User: A lysine on one of the target's loops faces three aspartates of a nanobody. The target is the protein component of ribonuclease P from Pseudomonadota.

Target sequence: MSVSHTEGAGNNGELRPAGISIGRLRKRPEFQRVAKGRRYHAPGFTVQCAPRDDNETLARFGLTITRKVGTAVERNRIRRRLRAVLATSSDIPSKPGHDYVLVARREALYLPFPELIRDMQTAISGVGGKSRRKTPDKNPE

Starting nanobody: EVQLVESGGGLVQTGDSLRLSCAASGSNFRYNTMAWFRQAPGKQRELVARVDYDGDTKYADFAKVRFTISRDTAKQTVYLQMSSLRPEDTAVYYCAVSKVITMYWGQGTQVTVSS

Modelled complex:
Amino acid sequence: MSVSHTEGAGNNGELRPAGISIGRLRKRPEFQRVAKGRRYHAPGFTVQCAPRDDNETLARFGLTITRKVGTAVERNRIRRRLRAVLATSSDIPSKPGHDYVLVARREALYLPFPELIRDMQTAISGVGGKSRRKTPDKNPE
Amino acid sequence: EVQLVESGGGLVQTGDSLRLSCAASGSNFRYNTMAWFRQAPGKQRELVARVDYDGDTKYADFAKVRFTISRDTAKQTVYLQMSSLRPEDTAVYYCAVSKVITMYWGQGTQVTVSS
Repeated sequence: MSVSHTEGAGNNGELRPAGISIGRLRKRPEFQRVAKGRRYHAPGFTVQCAPRDDNETLARFGLTITRKVGTAVERNRIRRRLRAVLATSSDIPSKPGHDYVLVARREALYLPFPELIRDMQTAISGVGGKSRRKTPDKNPE
Repeated sequence: EVQLVESGGGLVQTGDSLRLSCAASGSNFRYNTMAWFRQAPGKQRELVARVDYDGDTKYADFAKVRFTISRDTAKQTVYLQMSSLRPEDTAVYYCAVSKVITMYWGQGTQVTVSS
């Protein structure tokens, strides 16, 4: 199992710019809860999703990369690639107050990066669904 | 680089209304959630309201009757209309935008409600 660095951890990071928070799953019960939620299968990973019962806004993401997927070097590459998709793409339609887990497959090692981005966009859209909009009975601006 | 510019804060009296605005610029925010939080002295920051790209909203219990969040997607701007303001609403109000794993925070705007 590759060791993940904590440099990307939310408010603990040393190089974190002021005014930024990063959403990350940390604890096994959180992963277990999300695993019971909705899921969507993409070529390089499966997305699992569950809503939270809190007043937080930020979506949180976790990664599961088991040893059967590859060697430690290969698993680290998968981790870097998936984190890069999440960190650099602005077109991933995550929903507020939801937790997501990416369960990696070996294909994430070699699929072209643009395909990983598109697959992530499709999977997050599909697993999240669309909420029906309601307009409050108040005078809007 | 993401920038959030809040405006509309100030000193008002109990019962007054106030409208906060926050414009987001920098990167593409097509699938974002926009939110207002507040923090009174000595208290933890708390959600006031949020609105996602689909228009779904969530309000804190204290805000549900008296405050309305709305957004203008074309201008990438979120608004908070506050009515029937009370001294306990005195706080720094923060705009926030959530993009994937990252939440960006504005510098905050002071709202002070005098008796």

How do the two meet?

Model: All structures and outcomes here are computational predictions, and none comes from an assay. Numbering runs sequentially along each chain, with no antibody scheme. That lysine is target K95, which forms salt bridges with binder D52, D54 and D56 in CDR2. CDR1 lies against target D91, I92 and P93. CDR3 and the following framework pair backbone to backbone with the target's G19–G23 strand. Each variant is compared with the parent, the best design so far.

User: Binder D54 pairs with target K95 and rests against K130. What does D54→W do?

Model: Predicted affinity is much lower, and no reliable binding pose emerges. Tryptophan probably fails because it puts a large neutral ring where a negative charge complements two lysines.

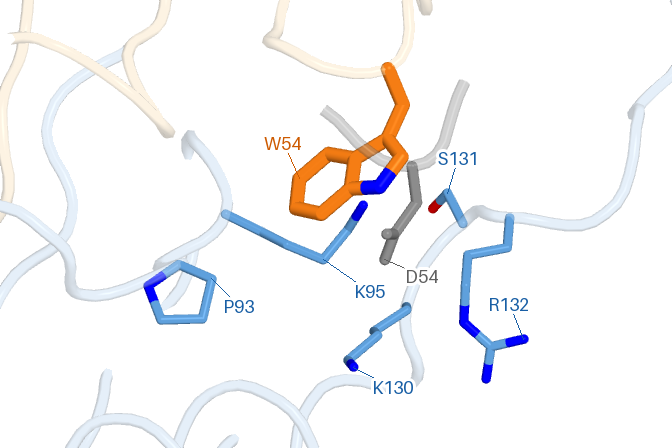
D54→W near target K95 and K130, with the old side chain gray, the new one orange and target residues blue. Dashes in these pictures mark polar contacts in a single prediction; a bond that most other predictions lack is treated as absent in the text.

User: Nearby, binder G55 has no steady contact with the target. How about G55→V?

Model: Computed binding goes down. Valine makes no steady contact either. Elsewhere, binder T102 meets target I20, while binder Y31 leaves I92. These changes don't clearly explain the loss, though the CDR2 turn may need glycine's backbone freedom.

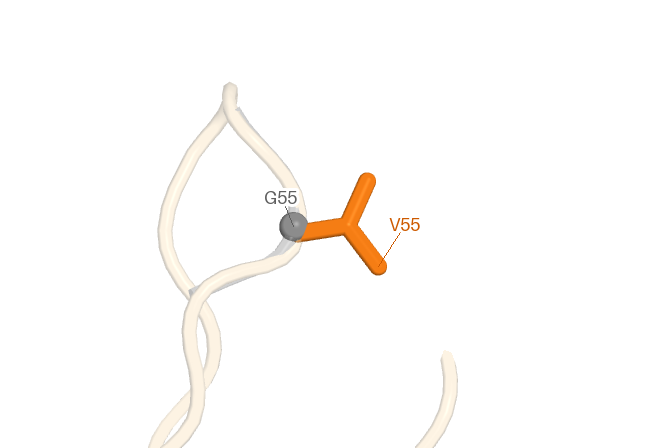
G55→V, with no target residue close enough to be drawn.

User: In CDR3, S98 only grazes target T57, L58 and A59. What happens with S98→N?

Model: There is a large predicted loss, and the complex cannot be placed with confidence. Light contact need not mean spare room: the space may fit only a small side chain.

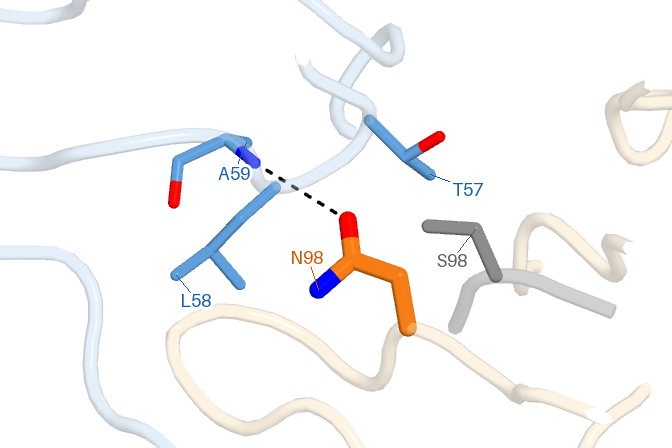
S98→N beside target T57, L58 and A59.

User: Binder D52 forms a salt bridge with target K95 and lies against P96. What of D52→N?

Model: The modelled interaction gets weaker. Asparagine still touches P96, but the pose shifts and all three salt bridges to K95 disappear, including those from binder D54 and D56. Since the shape hardly changes, D52's charge seems to hold the cluster together.

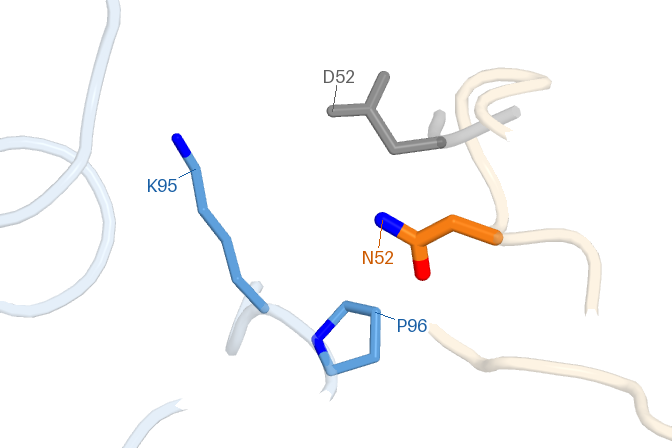
D52→N with target K95 and P96.

User: Back at binder S98, with its light touch on target T57–A59, what does S98→W give?

Model: It is predicted to weaken binding greatly, leaving no dependable pose. Both a polar and an aromatic replacement now fare badly, which suggests that size is the shared problem.

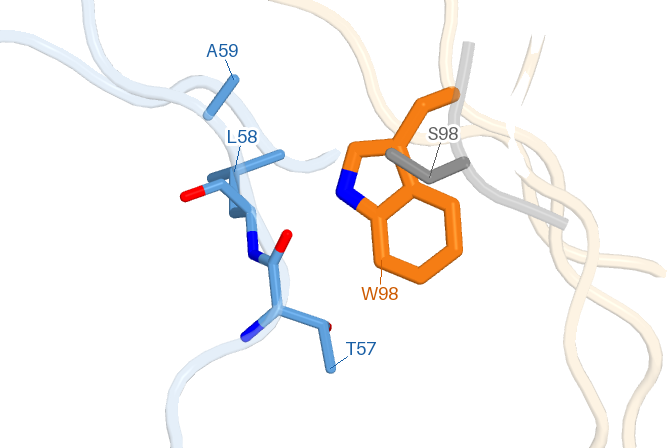
S98→W beside target T57, L58 and A59.

User: CDR3's M103 makes a backbone hydrogen bond with target S21, and its side chain lies on T57 and L58. And M103→F?

Model: Predicted affinity is lower. Phenylalanine keeps those contacts, the pose moves, and binder T102 reaches target I20. The contacts alone don't account for the drop, but a rigid ring may fit this spot less comfortably than a flexible chain.

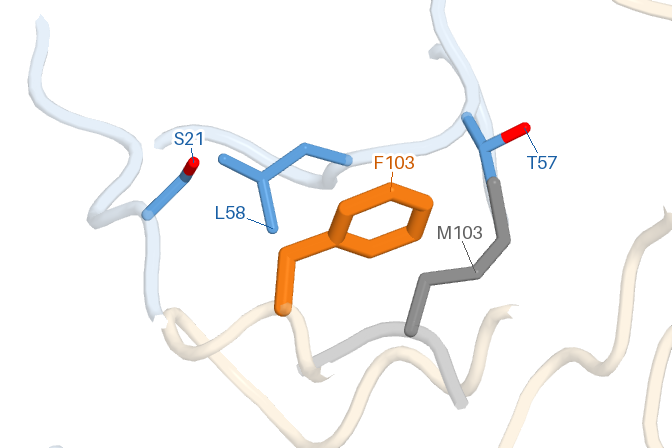
M103→F with target S21, T57 and L58.

User: Binder I101 sits against target I22, F61 and L86, and its backbone bonds with G23. How does I101→D fare?

Model: Computed binding goes up, and this variant becomes the parent. Aspartate keeps the G23 bond and the F61 contact but gives up I22 and L86. In the shifted pose, binder V100 gains a backbone hydrogen bond to target S94, while binder Y31 loses I92. Despite the hydrophobic neighbors, a less bulky, polar residue may let CDR3 settle better.

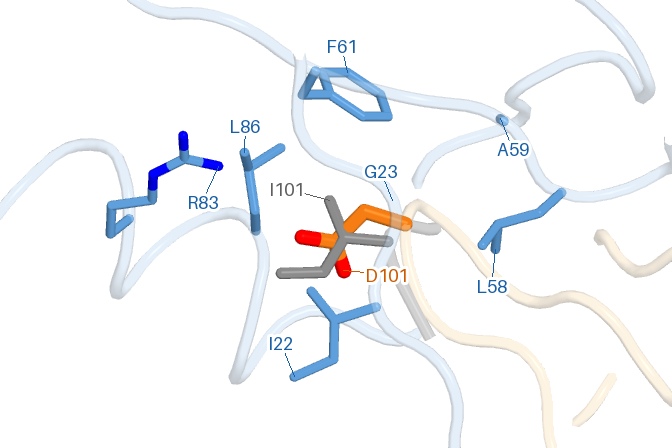
I101→D among target I22, G23, F61 and L86.

User: Next door, V100 has that bond to target S94 and nestles against F61, L86 and I92. What about V100→K?

Model: The modelled interaction gets far weaker, with no trustworthy pose. Lysine would push a long, charged chain into a hydrophobic patch, likely at a cost in both fit and lost hydration.

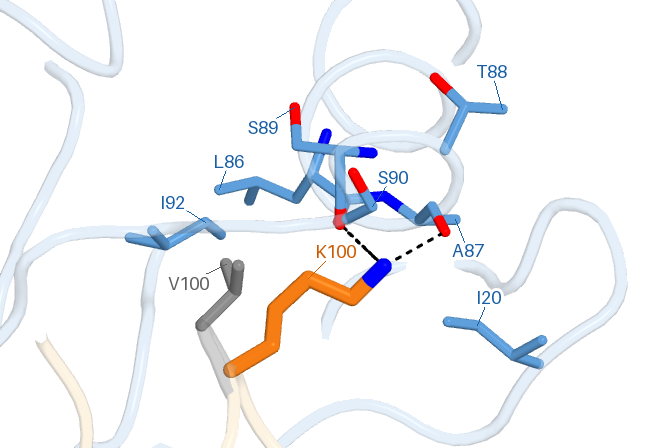
V100→K near target I20, L86 and I92.

User: In the parent, CDR2's Y53 hydrogen-bonds to the backbone of target P93 and lies along P93 and K95. What follows from Y53→S?

Model: A large predicted loss follows, and the binding pose becomes uncertain. Serine has a hydroxyl too, but presumably lacks the reach to make that bond and the surface to cover the proline and lysine.

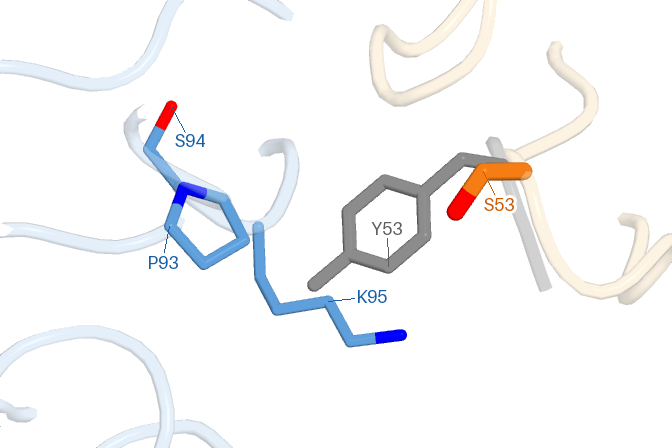
Y53→S beside target P93, S94 and K95.

User: Binder M103 still pairs with target S21 and touches T57 and L58. What does M103→Y do?

Model: Predicted affinity is much lower, and no convincing complex forms in the model. Together with phenylalanine, this suggests that rings are awkward here, and an added hydroxyl offers no remedy.

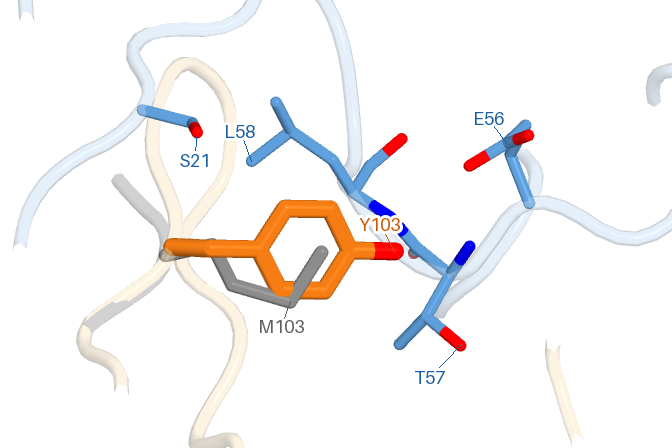
M103→Y with target S21, T57 and L58.

User: And Y53→T, replacing the binder tyrosine that spans target P93 and K95?

Model: Computed binding goes down sharply, without a reliable pose. Threonine's extra methyl group does not stand in for a ring. Both replacements point to a need for tyrosine's length and flat face.

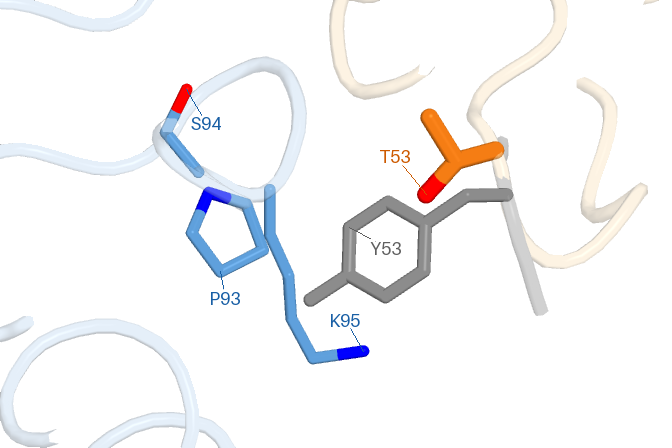
Y53→T beside target P93, S94 and K95.

User: Binder R50, at the start of CDR2, bonds to the backbone of target E56 and rests on T57 and P96. How does R50→P come out?

Model: It is predicted to weaken binding severely, and the pose is left unresolved. Proline cannot supply arginine's hydrogen bond and may also distort the binder's own strand. This variant cannot separate those effects.

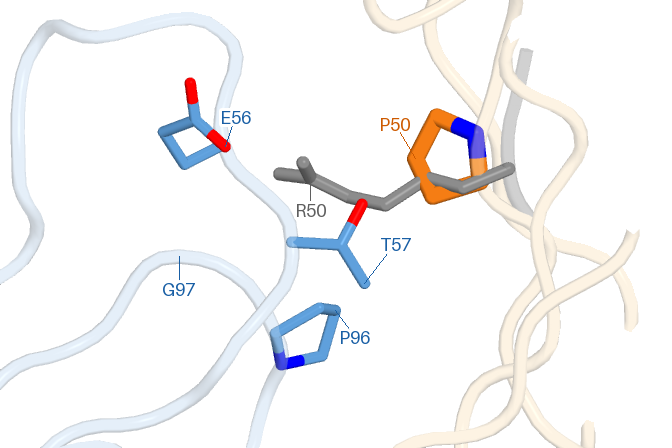
R50→P near target E56, T57 and P96.

User: The parent's D101 has the backbone bond with target G23 and touches F61. What happens with D101→S?

Model: The modelled interaction gets stronger, so serine is carried forward. It keeps both contacts and also fits against G23. The pose shifts: binder N28 and K99 leave target S90, and K99 instead touches T88 and forms a salt bridge with D91. Position 101 apparently needs no negative charge, and a small side chain may leave CDR3 freer to seat itself.

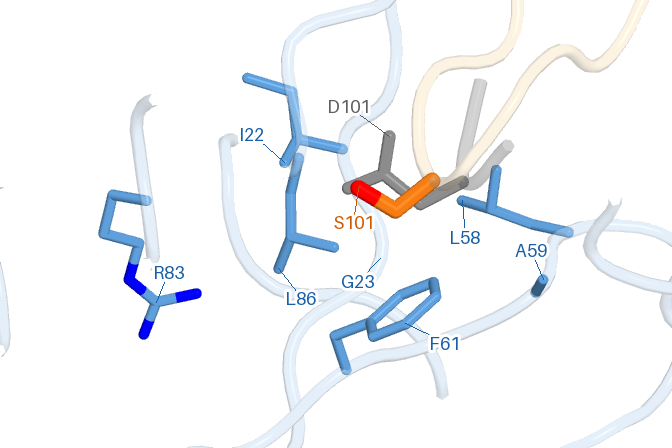
D101→S among target I22, G23, F61 and L86.

User: In CDR1, Y31 lies on target D91 and P93. What is the effect of Y31→A?

Model: Predicted affinity is far lower. Alanine has no steady target contact, and the pose changes. Binder Y53 loses its bond to P93 and its contact with K95, and binder K99 slides from T88 to S90. A salt bridge from binder R30 to D91 and a hydrogen bond from binder N32 to the I92 backbone do not compensate. The ring likely helps position its neighbors along this target loop.

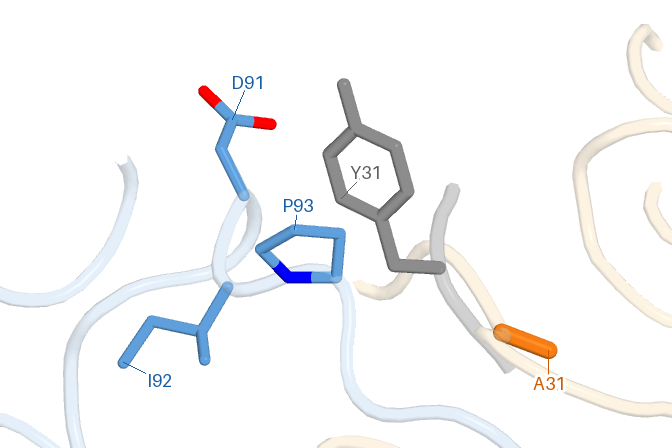
Y31→A beside target D91, I92 and P93.

User: Binder D54 now forms salt bridges with both target K95 and K130. How about D54→L?

Model: That brings a large predicted loss, with no well-defined pose. Leucine is much closer to aspartate in size than tryptophan is, so the missing charge is the likelier common cause.

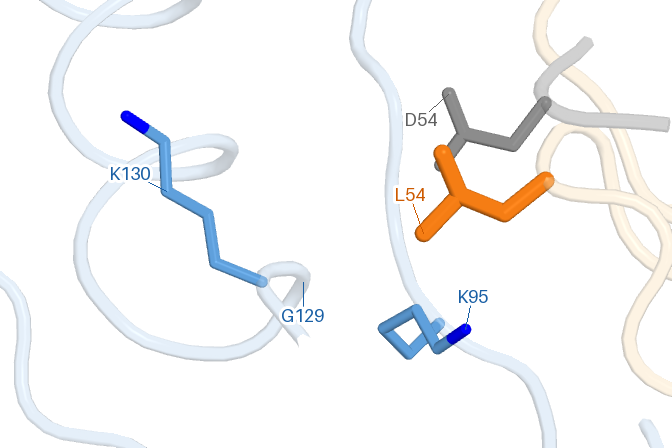
D54→L near target K95 and K130.

User: What about M103→W, where the binder's methionine pairs with target S21 and leans on T57 and L58?

Model: Computed binding goes down steeply, and no credible pose is found. Tryptophan fits the pattern of the other aromatics, probably crowding the target loop next to the paired strands.

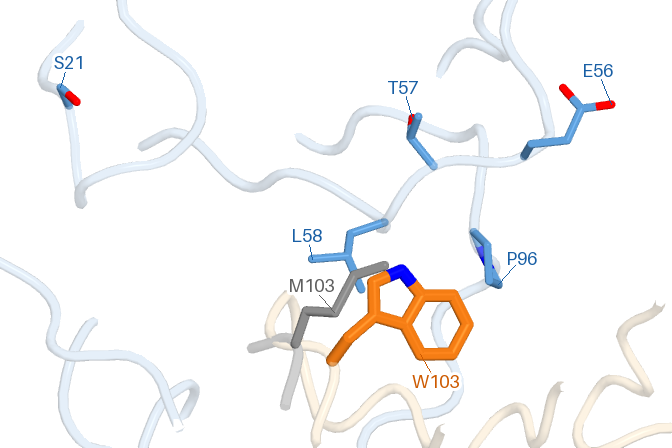
M103→W with target S21, T57, L58 and P96.

User: And M103→Q, at that same contact with target S21, T57 and L58?

Model: It is predicted to strengthen binding, and the edit is kept. Glutamine preserves the S21 backbone bond and the L58 contact, and adds hydrogen bonds to T57 and the backbone of L58. Binder T102 picks up target I22, although binder R50 loses a hydrogen bond to T57 and binder D56 loses its salt bridge with K95. Glutamine is slim and flexible like methionine, and its amide appears to suit the loop's polar groups.

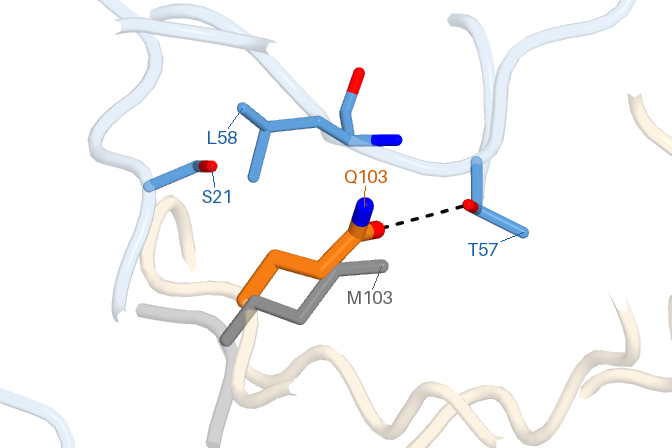
M103→Q with target S21, T57 and L58.

User: Which design comes out best overall?

Model: The one carrying I101→S + M103→Q, with serine reached by way of aspartate. Its predicted affinity is much higher than that of the starting nanobody, and its interface is modelled with confidence.

Final sequence: EVQLVESGGGLVQTGDSLRLSCAASGSNFRYNTMAWFRQAPGKQRELVARVDYDGDTKYADFAKVRFTISRDTAKQTVYLQMSSLRPEDTAVYYCAVSKVSTQYWGQGTQVTVSS

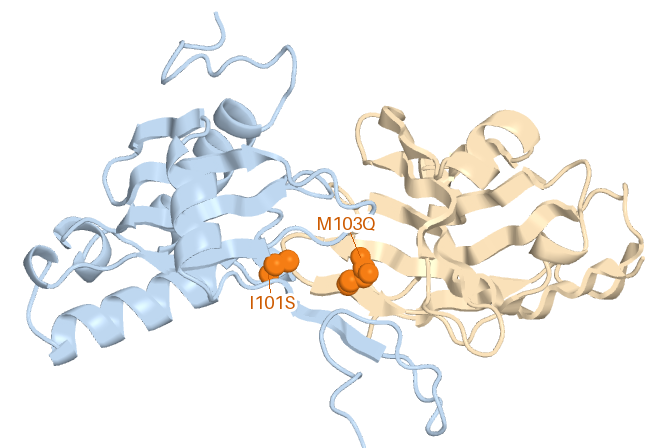
The final complex, with the target pale blue, the binder pale orange and the side chains that differ from the start as orange spheres.

User: So what does this target want from a binder?

Model: The predictions favor backbone pairing with target G19, S21 and G23, supplied by binder positions 105, 103 and 101. Along that stretch they favor a small polar residue at 101 and a slim hydrogen-bonding one at 103, facing target T57 and L58. Serine suits 98, and hydrophobic valine suits 100, against target F61, L86 and I92.

Around target K95, they favor negative charges at binder 52 and 54, while the salt bridge from 56 seems dispensable. Tyrosines at 31 and 53 cover the target loop around P93, R50 reaches the E56 backbone, and K99 pairs with D91, though that lysine is never varied.

The changes to avoid, by these predictions, are rings at 103, larger side chains at 98, lysine at 100, proline at 50, valine in place of G55, shrinking either tyrosine, and removing the charge at 52 or 54.